Editing a nanobody against a Mogibacterium glutamine amidotransferase domain

The starting design was a 121-residue nanobody set against a helix and neighbouring loops of a CobB/CobQ-like glutamine amidotransferase domain-containing protein from Mogibacterium. All structures and binding effects here were computed and would need confirming by experiment. Numbering runs sequentially along each chain, without an antibody scheme.

Target sequence: MNKLNITWCWPDILNLHGDRGNVMALVRIAEKMGLEAEVHKVVNFGDEIDLDNTDILLLNPGEFKSCEYIVNAFSRIKEDLDDYIYRGGVILAVGTTGASFGKTIRKLDGTAVTGLGYLDMECRERDSIVGDDLICKMRETGFDLNGSQIQVMDTFLNGDIALGDVEYGYGNCSYEDRREGARTENLIFTNMLGPVLVKNPWLAQELILWAMSSKGVMNLLKPDEGEFELERKSLECVRRYNQTKQNK

Starting nanobody: QVQLVESGGGSVQAGGSLRLSCAASGVTSSIKLMGWFRQAPGKQREFVAAIRLKTGKTYYADSVKGRFTITRDNAKNTMYLQMDSLKPEDTAVYYCNAYSRRDGYLIKRYWGQGTQVTVSS

Predicted complex (target, then binder):
């Protein structure tokens, strides 16, 4: 049985919204695809991160201040992280943790931290929270993704690197910009919560397919079409509700 | 700019061997990694192997470990992939790829044109 190695980064620190469901969704869906999922916790920022034994690197949302510690942790292994991304290693950074993979992290006090620089973007700490539903169409896959936003940062993209195009919600930085998240290679950042992989199991399946493709494993079991019916119906309910609000 | 020229593809019977070459030219001092990806008809492009040019550290997809060997000749700016014990499942177009980090920030990829490898049973 082929293994899927999931590195769960700092689960007790990066737990701002209780997004433990993301790792559970990855494990559940990997098993339905005929894989043995193994979860490797990285507990403290100073602990080793074994990228050679990682297929999916998962960073759930944390407080904005954690972004600098994430940058420091990965900076110690920056060459190995470059290699990981090169060979198709998957990274999911949810919410604030996406800022660590950008170029600039700008704090409210006016100071800035240089990020890891994989995504050509600047993230700016907000002095207020944006709360809303979020529905977007993921670029290249065409998936409809849905969830919620509880945003403490704005993201400003340089170039055409958005993860998706907003159908409803705030997205990266304004209601007018209509862009959500960012992507380079198999590194994705999204503002979408819910947990995002619980709400969008087709995304979890896609990330697993990317990870296993990077290892040369191509013939995976696919969940039956009806397996995600409840999640699909939930998306349609959220979409219909938000369309009714807009039609007033 | 970086240009990549592949050679060495062809047809072999299962159990046979091939050696792919990829020569890099242009601004080659910026290249950090070189590697091979492959794509079979109707499938996604998948990682095969890579080598970090400065140190010689190598990476292999699980499907090719023990059968494929990636090496480098930095004097010639050339990377090689020795493919032994070939299987019909290895049939694909093989693409050389180089990876550089411009000004310490953005990642830039360069792709070769591809070379066909066909393994018959």
């Amino acid at each position: 049985m082929n293994k899927l190695n999931i590195t769960w980064c700092w689960p007790d620190i990066l737990n701002l919204h209780g997004d433990r469901g993301n790792v559970m969704a990855l494990v559940r869906i990997a098993e339905k695809m005929g894989l043995e999922a193994e979860v490797h916790k990285v507990v403290n920022f100073g602990d080793e991160i074994d990228l050679d034994n990682t297929d999916i690197l998962l960073l759930n949302p944390g407080e904005f201040k954690s972004c600098e510690y994430i940058v420091n942790a990965f900076s110690r292994i920056k060459e190995d992280l470059d290699d990981y991304i090169y060979r198709g290693g998957v990274i999911l950074a949810v919410g604030t943790t996406g800022a660590s993979f950008g170029k600039t992290i700008r704090k409210l006090d006016g100071t800035a931290v240089t990020g890891l620089g994989y995504l050509d973007m600047e993230c700016r700490e907000r002095d207020s929270i944006v709360g809303d539903d979020l529905i977007c169409k993921m670029r290249e896959t065409g998936f409809d993704l849905n969830g919620s936003q509880i945003q403490v940062m704005d993201t400003f993209l340089n170039g055409d690197i958005a993860l998706g195009d907003v159908e409803y919600g705030y997205g990266n930085c304004s209601y007018e910009d209509r862009r959500e998240g960012a992507r380079t290679e198999n590194l994705i950042f999204t503002n979408m919560l819910g947990p995002v992989l619980v709400k969008n199991p087709w995304l979890a399946q896609e990330l697993i397919l990317w990870a296993m493709s990077s290892k040369g494993v191509m013939n995976l079991l696919k969940p039956d079409e009806g397996e995600f019916e409840l999640e699909r119906k939930s998306l349609e309910c959220v979409r219909r509700y938000n369309q009714t609000k807009q039609n007033k | 700019q970086v240009q990549l020229v592949e050679s060495g593809g062809g047809s072999v019977q299962a159990g046979g061997s091939l050696r792919l070459s990829c020569a890099a030219s242009g601004v080659t001092s910026s290249i950090k990694l070189m590697g091979w990806f492959r794509q079979a008809p109707g499938k996604q492009r998948e990682f095969v192997a890579a080598i970090r040019l400065k140190t010689g550290k190598t990476y292999y997809a699980d499907s090719v470990k023990g059968r494929f060997t990636i090496t480098r000749d930095n004097a010639k700016n050339t990377m090689y992939l020795q493919m032994d014990s070939l299987k019909p499942e290895d049939t694909a177009v093989y693409y050389c790829n180089a990876y550089s980090r411009r000004d310490g920030y953005l990642i830039k990829r360069y792709w070769g044109q591809g070379t066909q490898v066909t393994v018959s049973s």

The target's Tyr86 lay among the binder's Leu33, Gly35, Phe37, Phe47, Ala50, Asn97, Tyr99 and Arg109. The binder's Lys32, Arg52, Lys57 and Arg101 formed salt bridges with an acidic patch made of target Asp52, Glu79, Asp80, Asp82 and Asp83, while CDR3 reached the target's loop around Tyr118. Each candidate was built from and compared with the best design so far, called the parent sequence. Edits always refer to the binder.

The first candidate combined G35A and Y99S. Gly35 had made a backbone hydrogen bond to target Tyr86, and Tyr99 had rested against target Asp82 and Tyr86. It was predicted to bind more weakly and was dropped. Ser99 kept only the Tyr86 contact, Ala35 had no steady partner, and the binder's Phe37, Phe47 and Ala50 all lost Tyr86. Either edit may have unsettled the tyrosine's pocket.

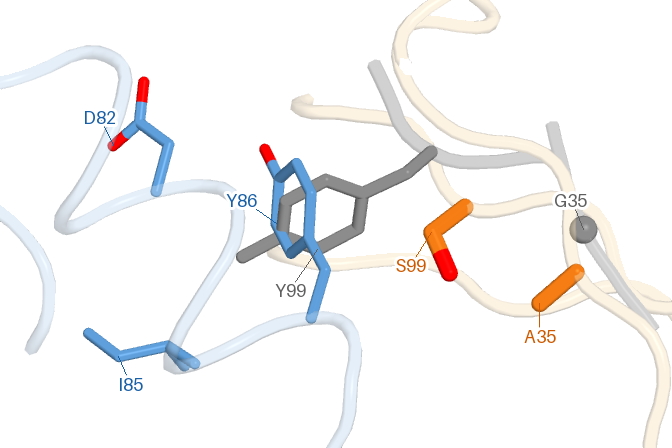
Y99S and G35A beside target Asp82, Ile85 and Tyr86, with old side chains gray, new ones orange and target residues blue. Here and below, any dashes link polar atoms that lie close in one sampled model; the discussion ignores those that don't recur across predictions.

Next came G35R with K57R, changing the same glycine and a CDR2 lysine that paired with target Asp52 and Asp80. The predicted effect was strongly negative, and the model could not place the binder reliably. Arginine preserves the charge at 57, so the likelier culprit was a long, charged side chain at 35, crowding Tyr86.

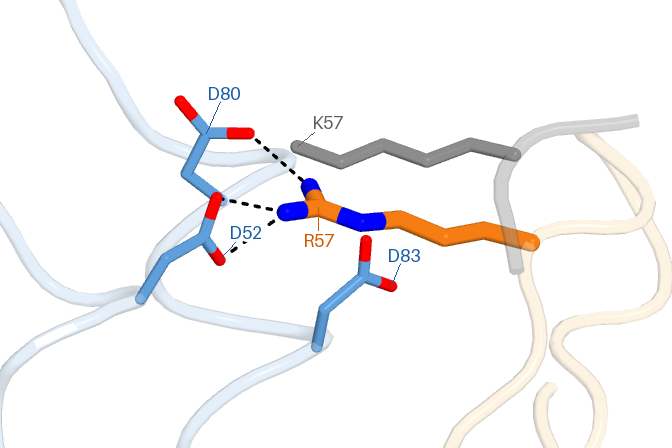
K57R near target Asp52, Asp80 and Asp83.

G35E was then paired with R109L. Arg109, in CDR3, had lain against target Tyr86, hydrogen-bonded to its backbone and formed a salt bridge with target Glu185. This was a far poorer predicted binder, with no dependable docking. Burying a charge at 35 could be costly, though leucine also removed the polar groups at 109.

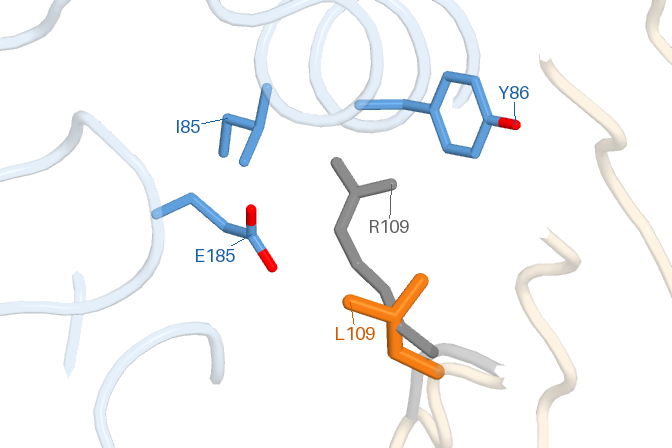
R109L, overlaid on the parent's pose, with target Ile85, Tyr86 and Glu185.

The fourth candidate carried G35L, N97S, A98G and R109S. Like Gly35 and Arg109, Asn97 had hydrogen-bonded to target Tyr86, which Ala98 only grazed. The set was predicted to be tolerated, with no real gain, so the parent sequence stayed. Leu35 met target Tyr86 and Arg87, the other edited positions had no steady contacts, and binder Phe37, Phe47 and Ala50 again lost Tyr86. Leucine's hydrophobic contacts may have offset those losses, which suggests that size alone did not decide what worked at 35.

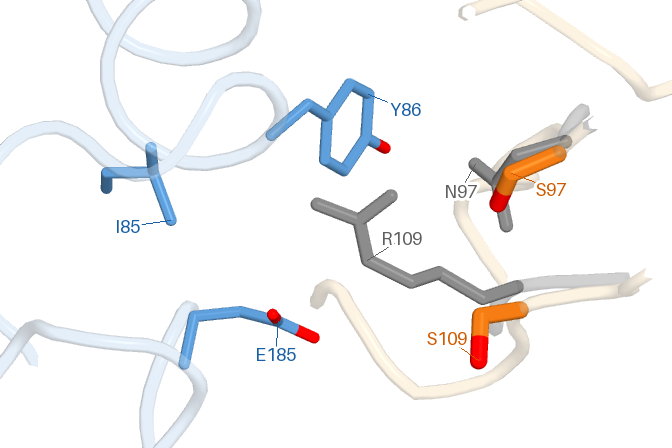
R109S and N97S near target Ile85, Tyr86 and Glu185.

L33I and G104D followed. Leu33, in CDR1, had sat against target Asp83 and Tyr86, while Gly104 in CDR3 had no regular partner. The candidate was predicted to bind more tightly and became the parent sequence. Ile33 kept the same neighbours, Asp104 made no steady contact, and binder Tyr105 picked up target Gly117, while some contacts elsewhere lapsed. These shifts did not clearly explain the gain.

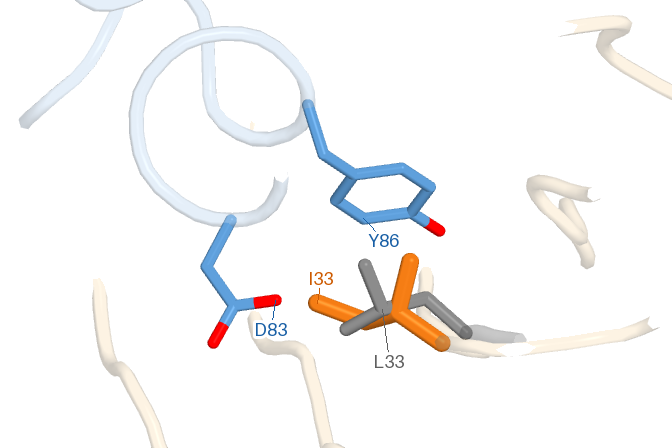
L33I against target Asp83 and Tyr86.

The sixth candidate introduced R52Y and R101W. Binder Arg52 had formed salt bridges with target Glu79, Asp80 and Asp83, and Arg101 had paired with target Asp82 while close to the like-charged Lys78. The edits were expected to hurt badly. Tyr52 touched target Glu79 and Asp82, and Trp101 touched Asp82, but the salt bridges were gone. Neutral rings probably could not replace positive charge against so acidic a surface.

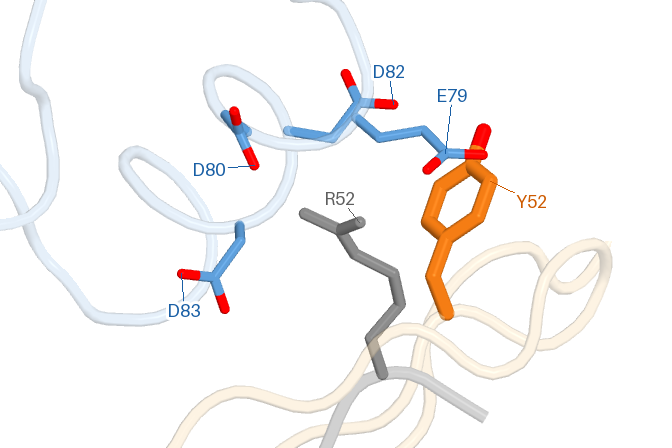
R52Y among target Glu79, Asp80, Asp82 and Asp83.

R52F with R109S changed that same CDR2 arginine and the one linking target Tyr86 and Glu185. Predicted binding was much weaker, and no trustworthy arrangement emerged. Since R109S had appeared in a tolerated set, suspicion fell mainly on phenylalanine, which offers carboxylates neither a charge nor a hydrogen-bond donor.

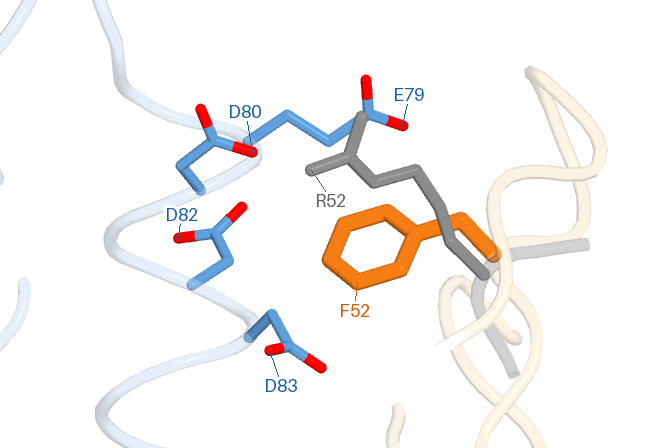
R52F with target Glu79, Asp80, Asp82 and Asp83.

The eighth candidate had I33V and L106H. Ile33 had contacted target Asp83 and Tyr86, and Leu106 had leaned on target Lys103 and Asp120. The predicted effect was negative. Val33 reached only Tyr86, and His106 made no lasting contact. A shorter side chain at 33 and a more polar one at 106 plausibly loosened the fit.

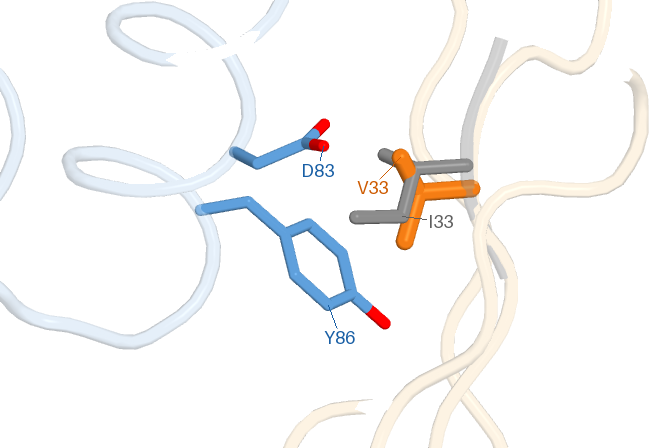
I33V beside target Asp83 and Tyr86.

Y59F and N97Q came next. Tyr59, in CDR2, had hydrogen-bonded to target Asp83 and lain against Arg87, and Asn97 had bonded to Tyr86. The pair was predicted to be severely damaging, leaving the binder's position uncertain. Phenylalanine lacks the hydroxyl that suits an aspartate, and glutamine pushes its amide farther out, so either could have broken a well-placed bond.

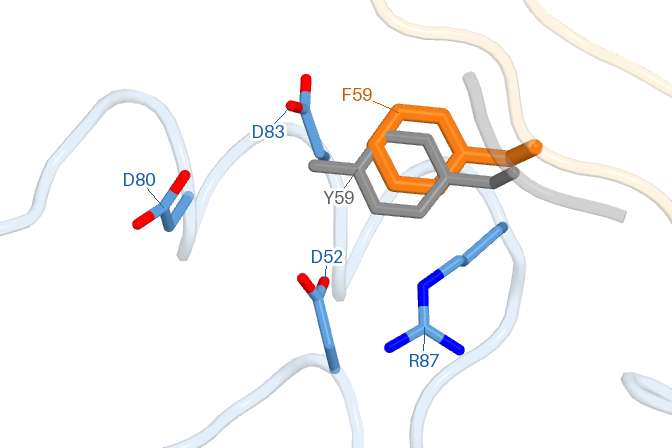
Y59F near target Asp52, Asp80, Asp83 and Arg87.

The tenth candidate made M34T and K54S, at residues that only brushed target Tyr86 and Glu79, respectively. It was a better predicted binder, and both edits were carried forward. The new residues were just as peripheral, but binder Arg52 gained a hydrogen bond to the backbone of target Glu79 and lost its Asp80 salt bridge. Any benefit may have been indirect.

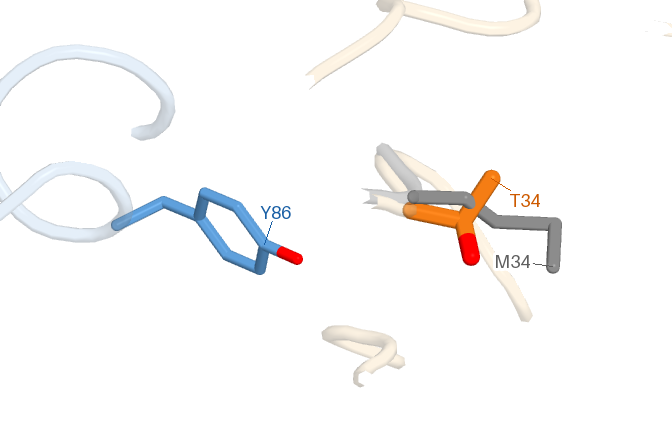
M34T near target Tyr86.

T34N was then combined with K57R. Thr34 had skimmed target Tyr86, and Lys57 had paired with target Asp52 and Asp80. Binding was predicted to weaken, so the parent sequence was kept. Arg57 retained both salt bridges and Asn34 stayed marginal, leaving little in the contacts to explain the decline.

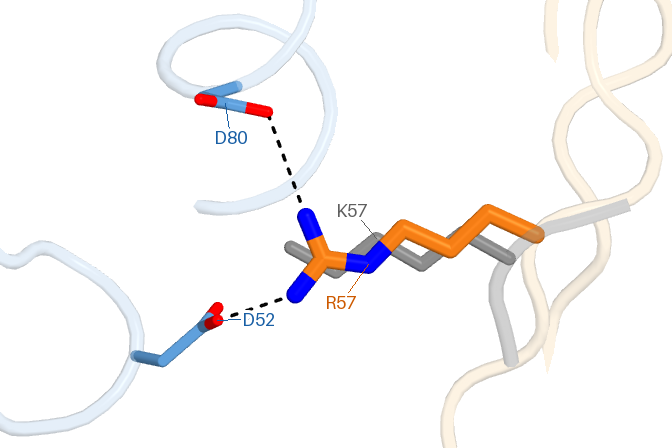
K57R with target Asp52 and Asp80.

The twelfth candidate brought T55D, Y105G, K108E and R109Y. Thr55 had lightly touched target Glu79, Tyr105 by then rested on target Thr114, Lys108 had no steady partner, and Arg109 still joined target Tyr86 and Glu185. The set was predicted to be advantageous and became the parent sequence. Tyr109 lay against both of the arginine's partners, Gly105 grazed target Leu116 and Gly117, and Asp55 and Glu108 held no contacts. Binder Ser54 gained a hydrogen bond to target Glu79, while binder Arg52 swapped its Glu79 salt bridge for Asp80. The broad ring at 109 may have compensated for its lost polar bonds, but no edit was tested alone.

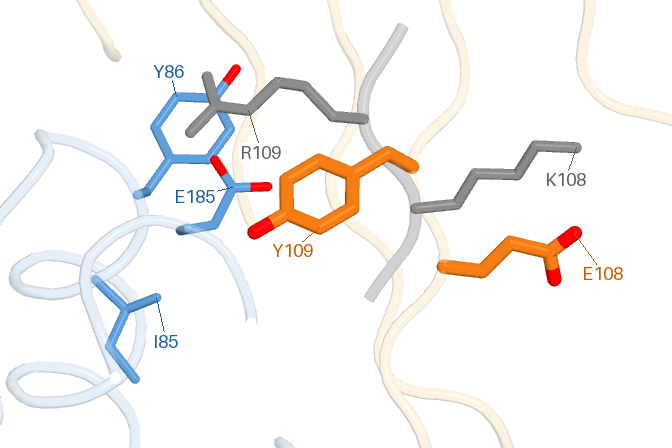
R109Y and K108E with target Ile85, Tyr86 and Glu185.

Another candidate combined R52Y, Y99R, R101I and L106Y. On the target, the binder's Arg52 had paired with Asp80 and Asp83, and its Tyr99 had contacted Asp82 and Tyr86. Arg101 had bonded to target Asp82, Leu116 and Tyr118, and Leu106 had covered target Lys103, Gly117 and Asp120. The predicted effect was sharply negative, with no credible placement. Losing both arginines again was a likely cause, and a new one at 99 did not rescue the design.

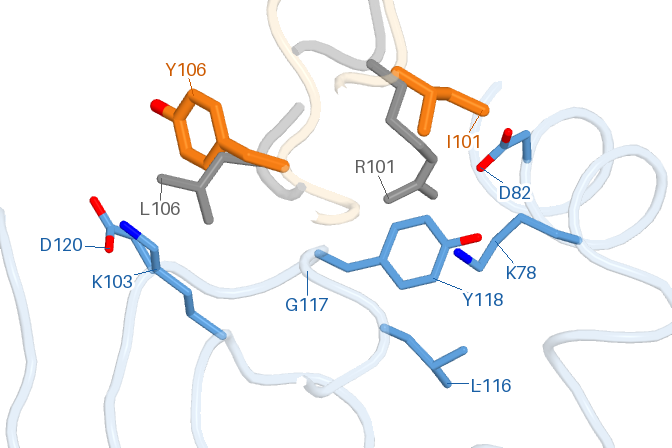
L106Y and R101I, overlaid on the parent's pose, with target Lys78, Asp82, Lys103, Leu116, Gly117, Tyr118 and Asp120.

Y59V and I107N followed. Tyr59 had hydrogen-bonded to target Asp52 and Asp83 and rested along Arg87, while Ile107 sat against target Tyr118. The candidate was predicted to bind far more weakly. Val59 hardly reached Arg87 and lost both aspartates. Asn107 kept Tyr118 and added a bond to the target's Gly117 backbone, although binder Arg101 and Asp104 lost contacts. As with Y59F, the missing hydroxyl was a plausible cause.

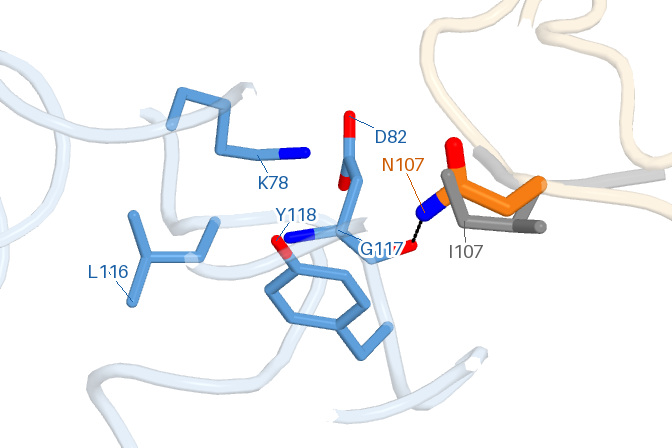
I107N near target Lys78, Asp82, Leu116, Gly117 and Tyr118.

R52N with Y109P replaced the arginine facing target Glu79, Asp80 and Asp83 and the tyrosine covering target Tyr86 and Glu185. This was a much poorer predicted binder, for which the model found no convincing fit. Asparagine is short and uncharged, and proline may also have distorted the base of CDR3.

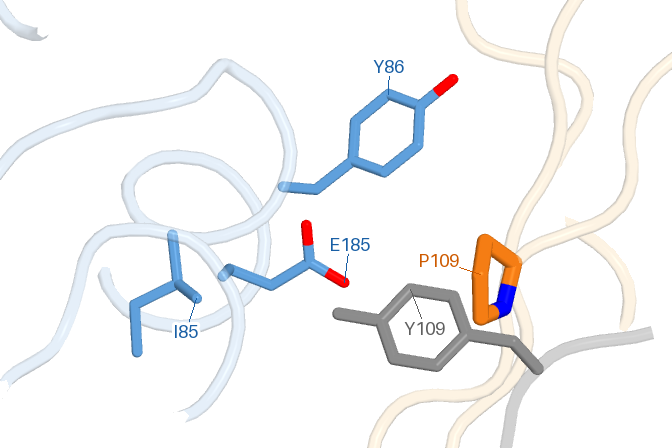
Y109P with target Ile85, Tyr86 and Glu185.

The best design overall was the twelfth candidate, carrying L33I, M34T, K54S, T55D, G104D, Y105G, K108E and R109Y. It was a far better predicted binder than the start, and its interface was modelled with confidence.

Final nanobody: QVQLVESGGGSVQAGGSLRLSCAASGVTSSIKITGWFRQAPGKQREFVAAIRLSDGKTYYADSVKGRFTITRDNAKNTMYLQMDSLKPEDTAVYYCNAYSRRDDGLIEYYWGQGTQVTVSS

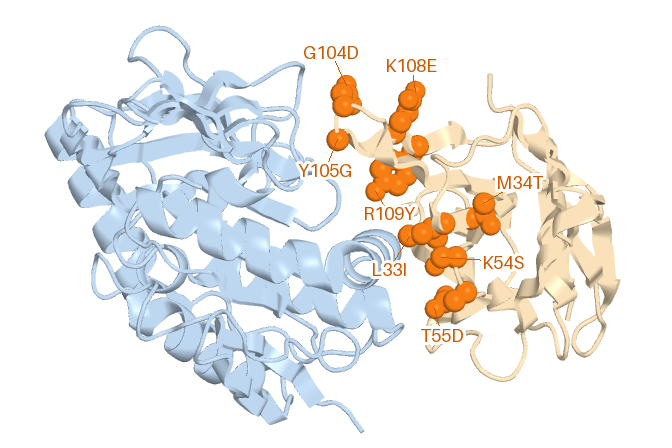
The whole final complex, with the target pale blue, the binder pale orange and side chains that differ from the start as orange spheres.

The predictions favored enclosing target Tyr86 with binder Ile33, Phe37, Phe47, Ala50, Tyr99 and Tyr109, with Gly35 and Asn97 supplying hydrogen bonds. For the target's acidic patch, they favored positive side chains at binder positions 52, 57 and 101 and a tyrosine at 59. Hydrophobic Leu106 and Ile107 suited the target's loops, and binder Asp104 paired with target Lys103 in the final model. The edits to avoid were a charge at 35, a neutral residue at 52 or 101, and loss of the hydroxyl at 59. Each came with other edits, so those warnings remain inferences.